The target is a DUF3303 domain-containing protein from Thermoplasma.

Target sequence: MAFVIFKSKGDDENAINNFLQEDRVSRMTVLKRDGSMYGEDGTIYLFEGNDEAVNYVKSIKPASMVELDSKEAEKIYRKIKEENDNAEEGMGFVFG

Starting nanobody, numbered sequentially along the chain: QVQLVESGGGLVQAGGSLRLSCAASGRTFNLYAMGWFRQAPGKEREFVAAIRLSSGSTYYADSVKGRFTISRDNAKNTVYLQMNSLKPEDTAVYYCAATIIRTSPVTKPSDYLYWGQGTQVTVSS

Folding the sequences together gives this model.
């Protein structure tokens, strides 16, 4: 399972929503998180899929989205996966 | 790629009940959440209720807790909003919405990618 993480400053919502609705992109698993929880400005978007799908989203992403450095992306990915593992163990997401 | 069609709105007296339905069609296999939002004249669109489609977890605005119930029928790709003990302040256009974005909370309109045309609910005093 490959992944990529982009961040955005939040000013390009229409372009990002169109991107998320694109046929191949909309088939991927996409997670959206407030970047401040992970030491980033703005909003982060995590995409999971096979290598071809990940390469595709990198090729068509809006200019307003910036791919995170691989070391930073891996740290954030592991943190998100730990959060999801806790949710799968029945803790669930608490939102406010 | 996803179409949402609401039904069930109408005029009802205070204290009455209505059941809204939202049928989803198209590419629905990747939907993460569906929900209901409402907008009264001169006000911003506000969250009413949502359901996460994988877990069935439900979420409600404080103003409707205990009176409204969101539910789903997986076989028909349909989500329902049962509205009981209706008040005049519930008068609004009710919109069904859906998203593929795995986000928390599921209450923000900006996280919903697909929207219905809305159905009018009017509660007379």
């Amino acid at each position: 399972m490959a992944f990529v993480i982009f961040k955005s400053k939040g000013d390009d919502e229409n372009a990002i929503n169109n991107f998320l609705q694109e046929d191949r992109v909309s088939r991927m698993t996409v997670l959206k998180r407030d970047g401040s929880m992970y030491g980033e400005d703005g909003t982060i978007y995590l995409f999971e899929g096979n290598d071809e799908a990940v390469n595709y989203v990198k090729s068509i992403k809006p200019a307003s989205m910036v791919e995170l450095d691989s070391k930073e992306a891996e740290k954030i990915y592991r943190k998100i996966k730990e959060e999801n593992d806790n949710a799968e163990e029945g803790m669930g997401f608490v939102f406010g | 790629q996803v179409q949402l069609v609401e039904s069930g709105g109408g005029l009802v007296q205070a204290g009455g009940s209505l059941r809204l339905s939202c049928a989803a069609s198209g590419r629905t296999f990747n939907l993460y959440a569906m929900g209901w939002f409402r907008q009264a004249p001169g006000k911003e669109r506000e969250f009413v209720a949502a359901i996460r489609l994988s877990s069935g977890s439900t979420y409600y605005a404080d103003s409707v807790k205990g009176r409204f119930t969101i539910s789903r029928d997986n076989a028909k790709n349909t989500v329902y909003l049962q509205m009981n003990s209706l008040k005049p302040e519930d008068t609004a256009v009710y919109y069904c919405a859906a998203t593929i974005i795995r986000t928390s909370p599921v209450t923000k309109p900006s996280d919903y990618l697909y929207w219905g045309q809305g159905t009018q609910v009017t509660v007379s005093s």

All structures and effects here are computed, and none comes from a binding measurement.

The first variant, Y59->G + L113->G, is a much poorer predicted binder than the starting design, our initial baseline. In the nanobody's CDR3, L113 rests against N17 and Q21 on a target helix, while glycine offers only a backbone hydrogen bond to Q21. Y59, in CDR2, only grazes the target's F93. Losing the leucine's surface is a plausible cause, but either glycine could also loosen its loop.

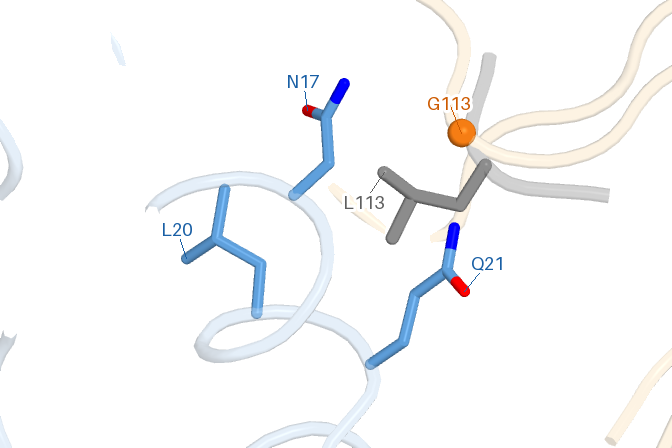
L113->G near the target's N17, L20 and Q21, with the old side chain in gray, the new one in orange and target residues in blue. Dashes in these pictures mark polar contacts in a single prediction; some don't hold up in repeat predictions, and the text doesn't count them.

With L113->T alone, predicted affinity is lower. Threonine reaches the target's L20, and its backbone hydrogen-bonds to N17 and Q21, but the leucine's packing against those two residues is gone. Extra hydrogen bonds apparently do not make up for a larger nonpolar side chain here.

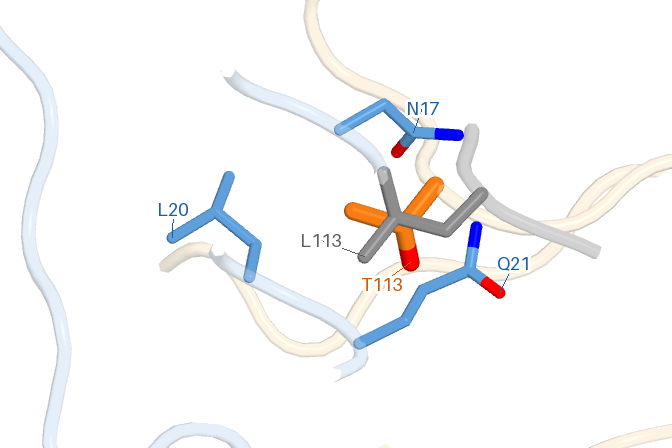
L113->T with the target's N17, L20 and Q21.

R102->F + P105->I, both in CDR3, gives a far poorer predicted binder. R102 pairs backbone to backbone with V30 and K32 of a target strand, its side chain lying against T29 and L31. Phenylalanine keeps the pairing and meets L31, M91 and F93, but the nanobody shifts on the target. Position 105 makes no lasting contact either way, though removing proline may reshape the loop, so the blame cannot be assigned.

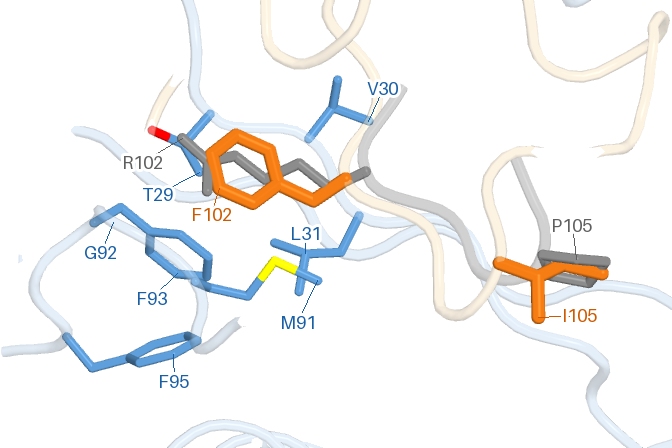
R102->F + P105->I, with target residues including V30, L31, M91 and F93.

N30->D in CDR1 lowers predicted affinity. The asparagine hydrogen-bonds to the target backbone at S26 and M28, whereas aspartate holds no steady contact, and the salt bridge from the nanobody's R27 to the target's D23 also disappears. The likely reason is that an amide can donate hydrogen bonds to backbone carbonyls and a carboxylate cannot.

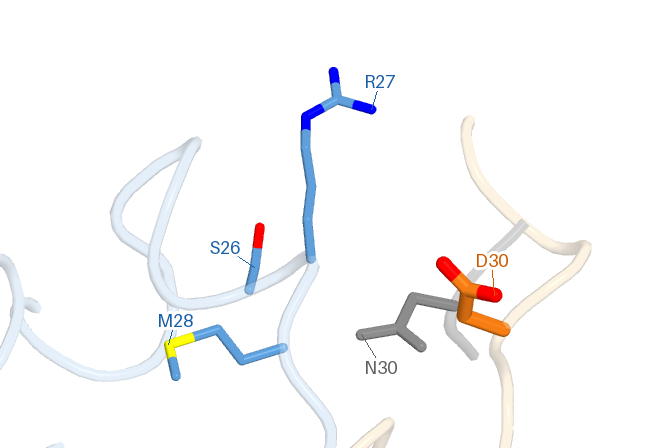
N30->D beside the target's S26, R27 and M28.

Predicted affinity is much lower for I101->F. This CDR3 isoleucine sits against the target's L20 and K32, between helix and strand. With phenylalanine, the complex cannot be modelled reliably, so there are no new contacts to read. The ring may simply be too bulky for the space.

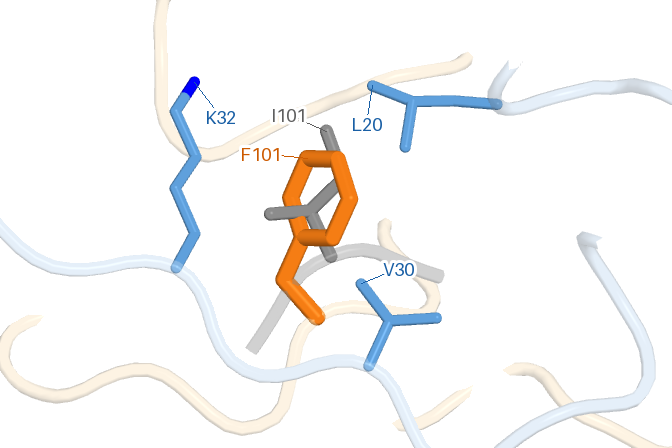
I101->F with the target's L20, V30 and K32.

R102->Y makes a far poorer predicted binder. Tyrosine keeps arginine's backbone pairing, lies against the target's L31 and M91, and hydrogen-bonds to the backbone of G92. However, the pose moves and the nanobody's I100 loses the target's V30. Both rings tried at 102 come with a shifted pose, suggesting that an aromatic group disturbs the fit.

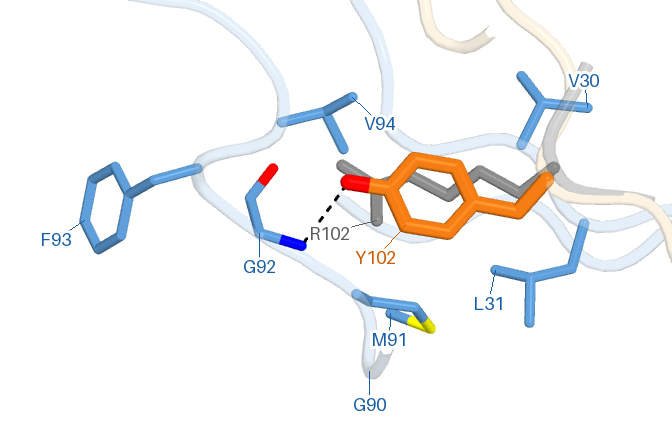
R102->Y among target residues including V30, L31, M91 and G92.

For the CDR1 pair R27->K + F29->W, predicted affinity is about the same. Lysine preserves the salt bridge to the target's D23, and remains near the like charge of the target's own R27. Tryptophan leans on that arginine as phenylalanine did. Similar chemistry gives similar contacts, and the baseline stays.

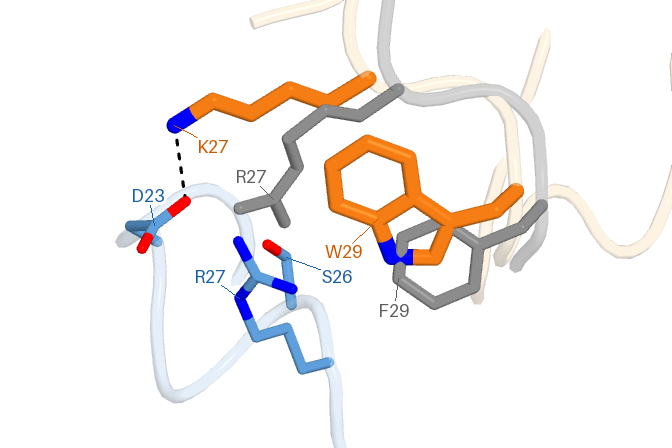
R27->K + F29->W with the target's D23, S26 and R27.

D111->Y, in CDR3, leaves predicted affinity far lower. The aspartate lies against the target's K32 and forms a salt bridge with it. Tyrosine removes the charge and adds bulk, and no dependable model of the complex emerges.

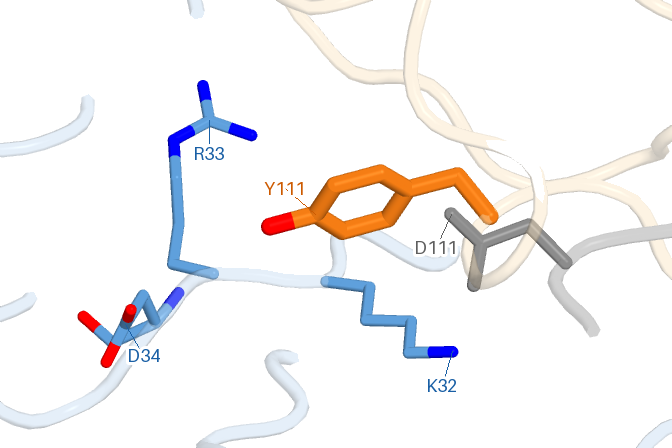
D111->Y near the target's K32, R33 and D34.

D111->G is a poorer predicted binder, by a smaller margin. Glycine only brushes the target's K32, and the pose shifts. New contacts from the nanobody's S104 to K32 and R33 do not compensate. Since both a large and a tiny replacement fall short, the negative charge probably matters.

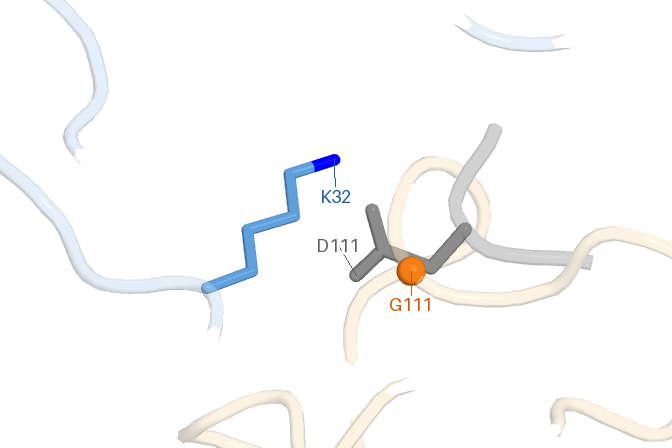
D111->G next to the target's K32.

F29->S is a better predicted binder and becomes the baseline. Serine gives up the phenylalanine's contact with the target's R27 and makes no steady one of its own, while S110 in CDR3 gains a backbone hydrogen bond to the target's K32. That bond also appears in poorer variants, so the contacts do not really explain the gain.

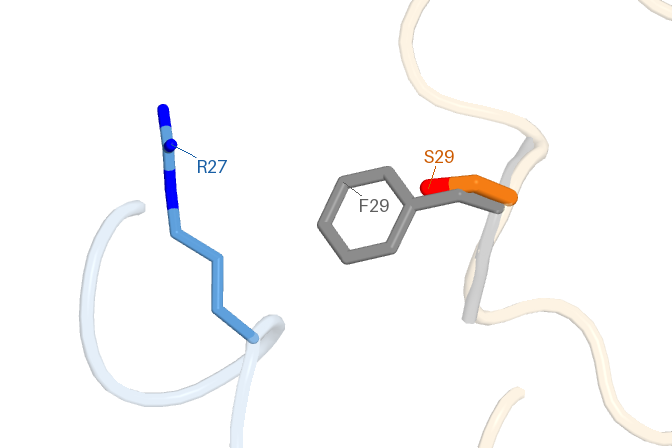
F29->S beside the target's R27.

With I100->Y in CDR3, predicted affinity is higher, and this mutation is carried forward too. Isoleucine touches the target's S26 and V30. Tyrosine keeps both, extends to L20 and hydrogen-bonds to that residue's backbone. The pose adjusts, bringing the nanobody's I101 against V30 and costing N30 its bond to the target's M28. The site seems to suit a ring that covers nonpolar surface and ends in a hydroxyl.

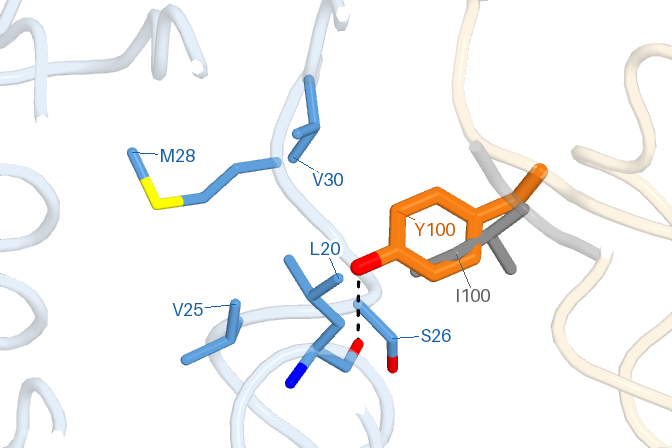
I100->Y with target residues including L20, S26 and V30.

S55->A + S57->I in CDR2 leaves predicted affinity essentially unchanged. S55 skims the target's E88 and S57 hydrogen-bonds to it, while neither replacement stays in contact. That bond to a target loop appears dispensable, perhaps because water can satisfy it just as well. The baseline stays.

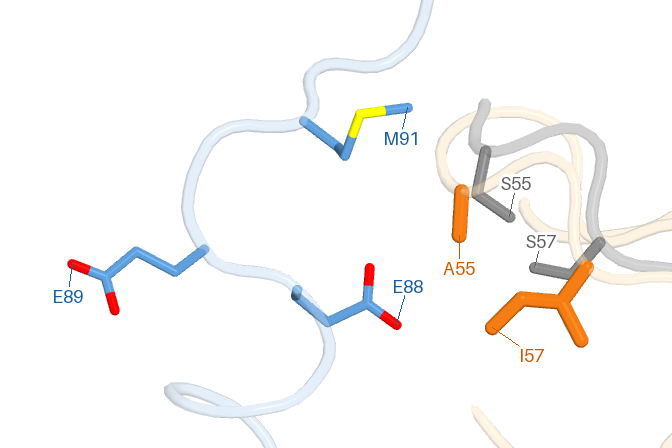
S55->A + S57->I near the target's E88, E89 and M91.

S55->Y is neither a better nor a poorer predicted binder. Where serine hardly reaches the target's E88, tyrosine settles against E89, with a shift in pose. Added contact with this acidic loop seems to bring little, and the mutation is not kept.

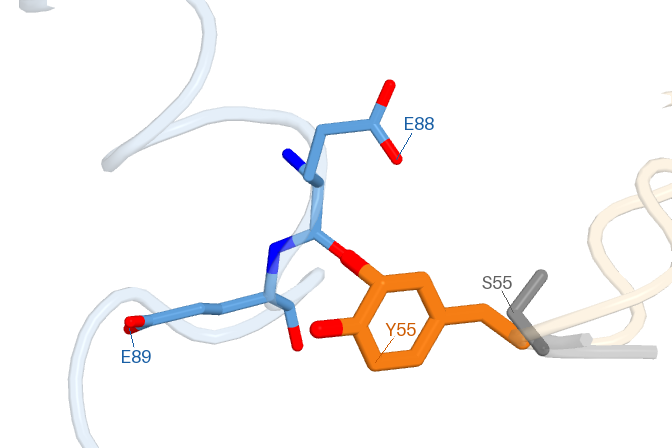
S55->Y with the target's E88 and E89.

Predicted affinity is lower with R27->Y + Y100->L. In the baseline, the nanobody's R27 forms its salt bridge with the target's D23 and hydrogen-bonds to S26 and the D23 backbone. Tyrosine only rests against the target's R27. Leucine at 100 retains S26 and V30 but loses both the packing and the hydrogen bond at L20, and the pose moves. Either set of losses could account for the result.

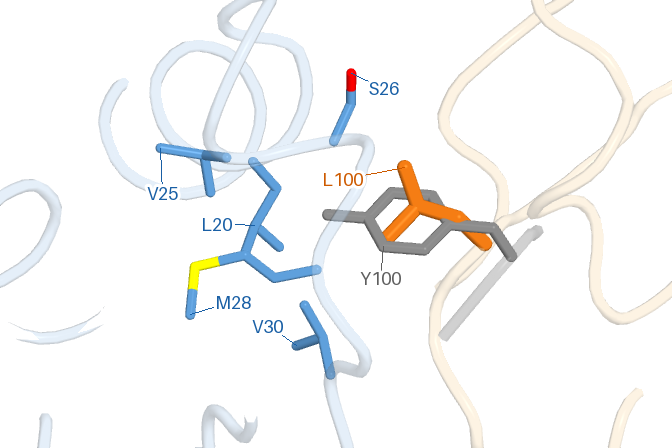
Y100->L with target residues including L20, S26 and V30.

S54->R + I101->L yields a better predicted binder, and both mutations join the baseline. In CDR2, S54 has no steady contact, and arginine only fleetingly meets the target's E88 and F93. Leucine at 101 keeps L20 and V30 but releases K32, against which the nanobody's D111 now nestles. Leucine may fit better, or arginine may be drawn to the acidic loop, but neither mutation is tested alone.

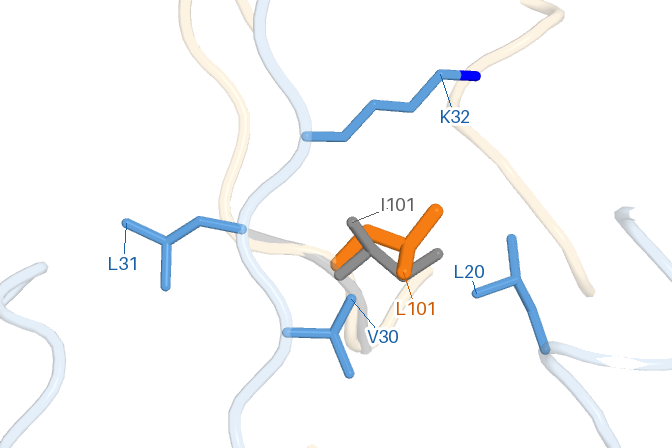
I101->L with the target's L20, V30, L31 and K32.

R102->S leaves predicted affinity about level and is not adopted. Like arginine, serine pairs with the backbone of the target's V30 and K32, touches L31 and bonds to R33 through its backbone. It also adds another hydrogen bond to R33. Position 102 therefore seems to work mainly through its main chain, which a small residue preserves without the disturbance seen with rings.

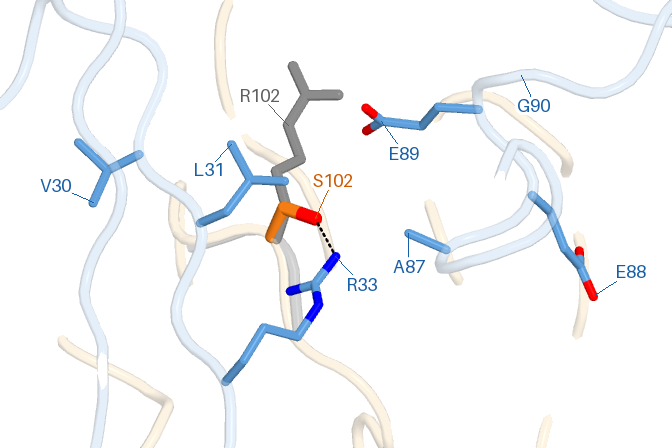
R102->S with target residues including V30, L31 and R33.

T103->R + S110->H, both in CDR3, is a much poorer predicted binder. T103 lies against the target's K32, whereas arginine makes only glancing contact with K32 and R33. Histidine retains the backbone hydrogen bond from 110 to K32, but the pose shifts. A positive charge beside two basic target residues may be repelled, although the bulkier histidine could also be responsible.

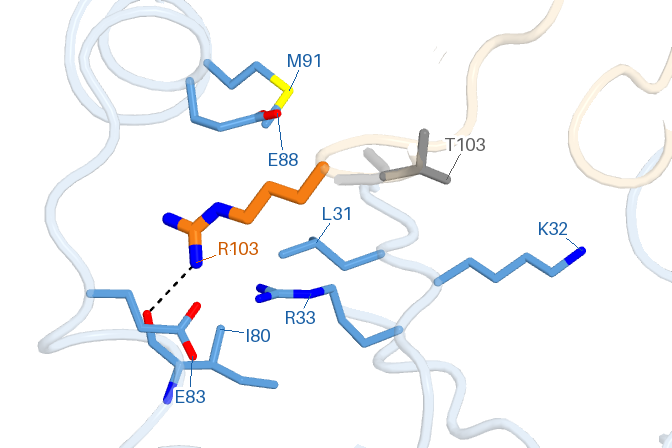
T103->R with target residues including L31, K32 and R33.

The best design overall carries F29->S, S54->R, I100->Y and I101->L. It is a far better predicted binder than the start, and its interface is modelled with confidence.

Final sequence: QVQLVESGGGLVQAGGSLRLSCAASGRTSNLYAMGWFRQAPGKEREFVAAIRLRSGSTYYADSVKGRFTISRDNAKNTVYLQMNSLKPEDTAVYYCAATYLRTSPVTKPSDYLYWGQGTQVTVSS

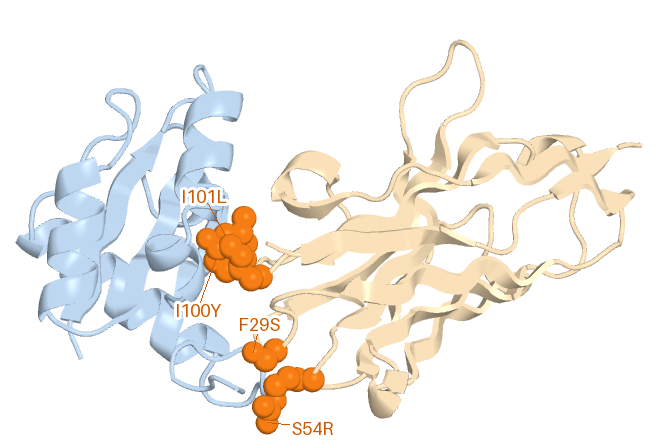
The final complex, with the target in pale blue, the nanobody in pale orange and side chains that differ from the start as orange spheres.

The predictions favor a binder whose CDR3 spans the target's helical surface around L20 and its strand from V30 to R33. Position 100 does best with tyrosine, which covers L20, S26 and V30 and bonds to the L20 backbone. Position 101 suits an aliphatic side chain such as leucine, and 102 supplies backbone pairing with either arginine or serine. Around the target's K32, the favored arrangement is an aspartate at 111, with small residues retained at 103 and 110. Leucine at 113, alongside Y114, covers the helix near Q21.

In CDR1, the predictions favor a hydrogen-bond donor at 30 and a small serine at 29, and are consistent with a positive charge at 27 facing the target's D23. CDR2 positions 55 and 57 appear tolerant. The changes to avoid are aromatic rings at 101 and 102, aspartate at 30, loss of the acid at 111, shrinking 113, and enlarging 103 and 110 together.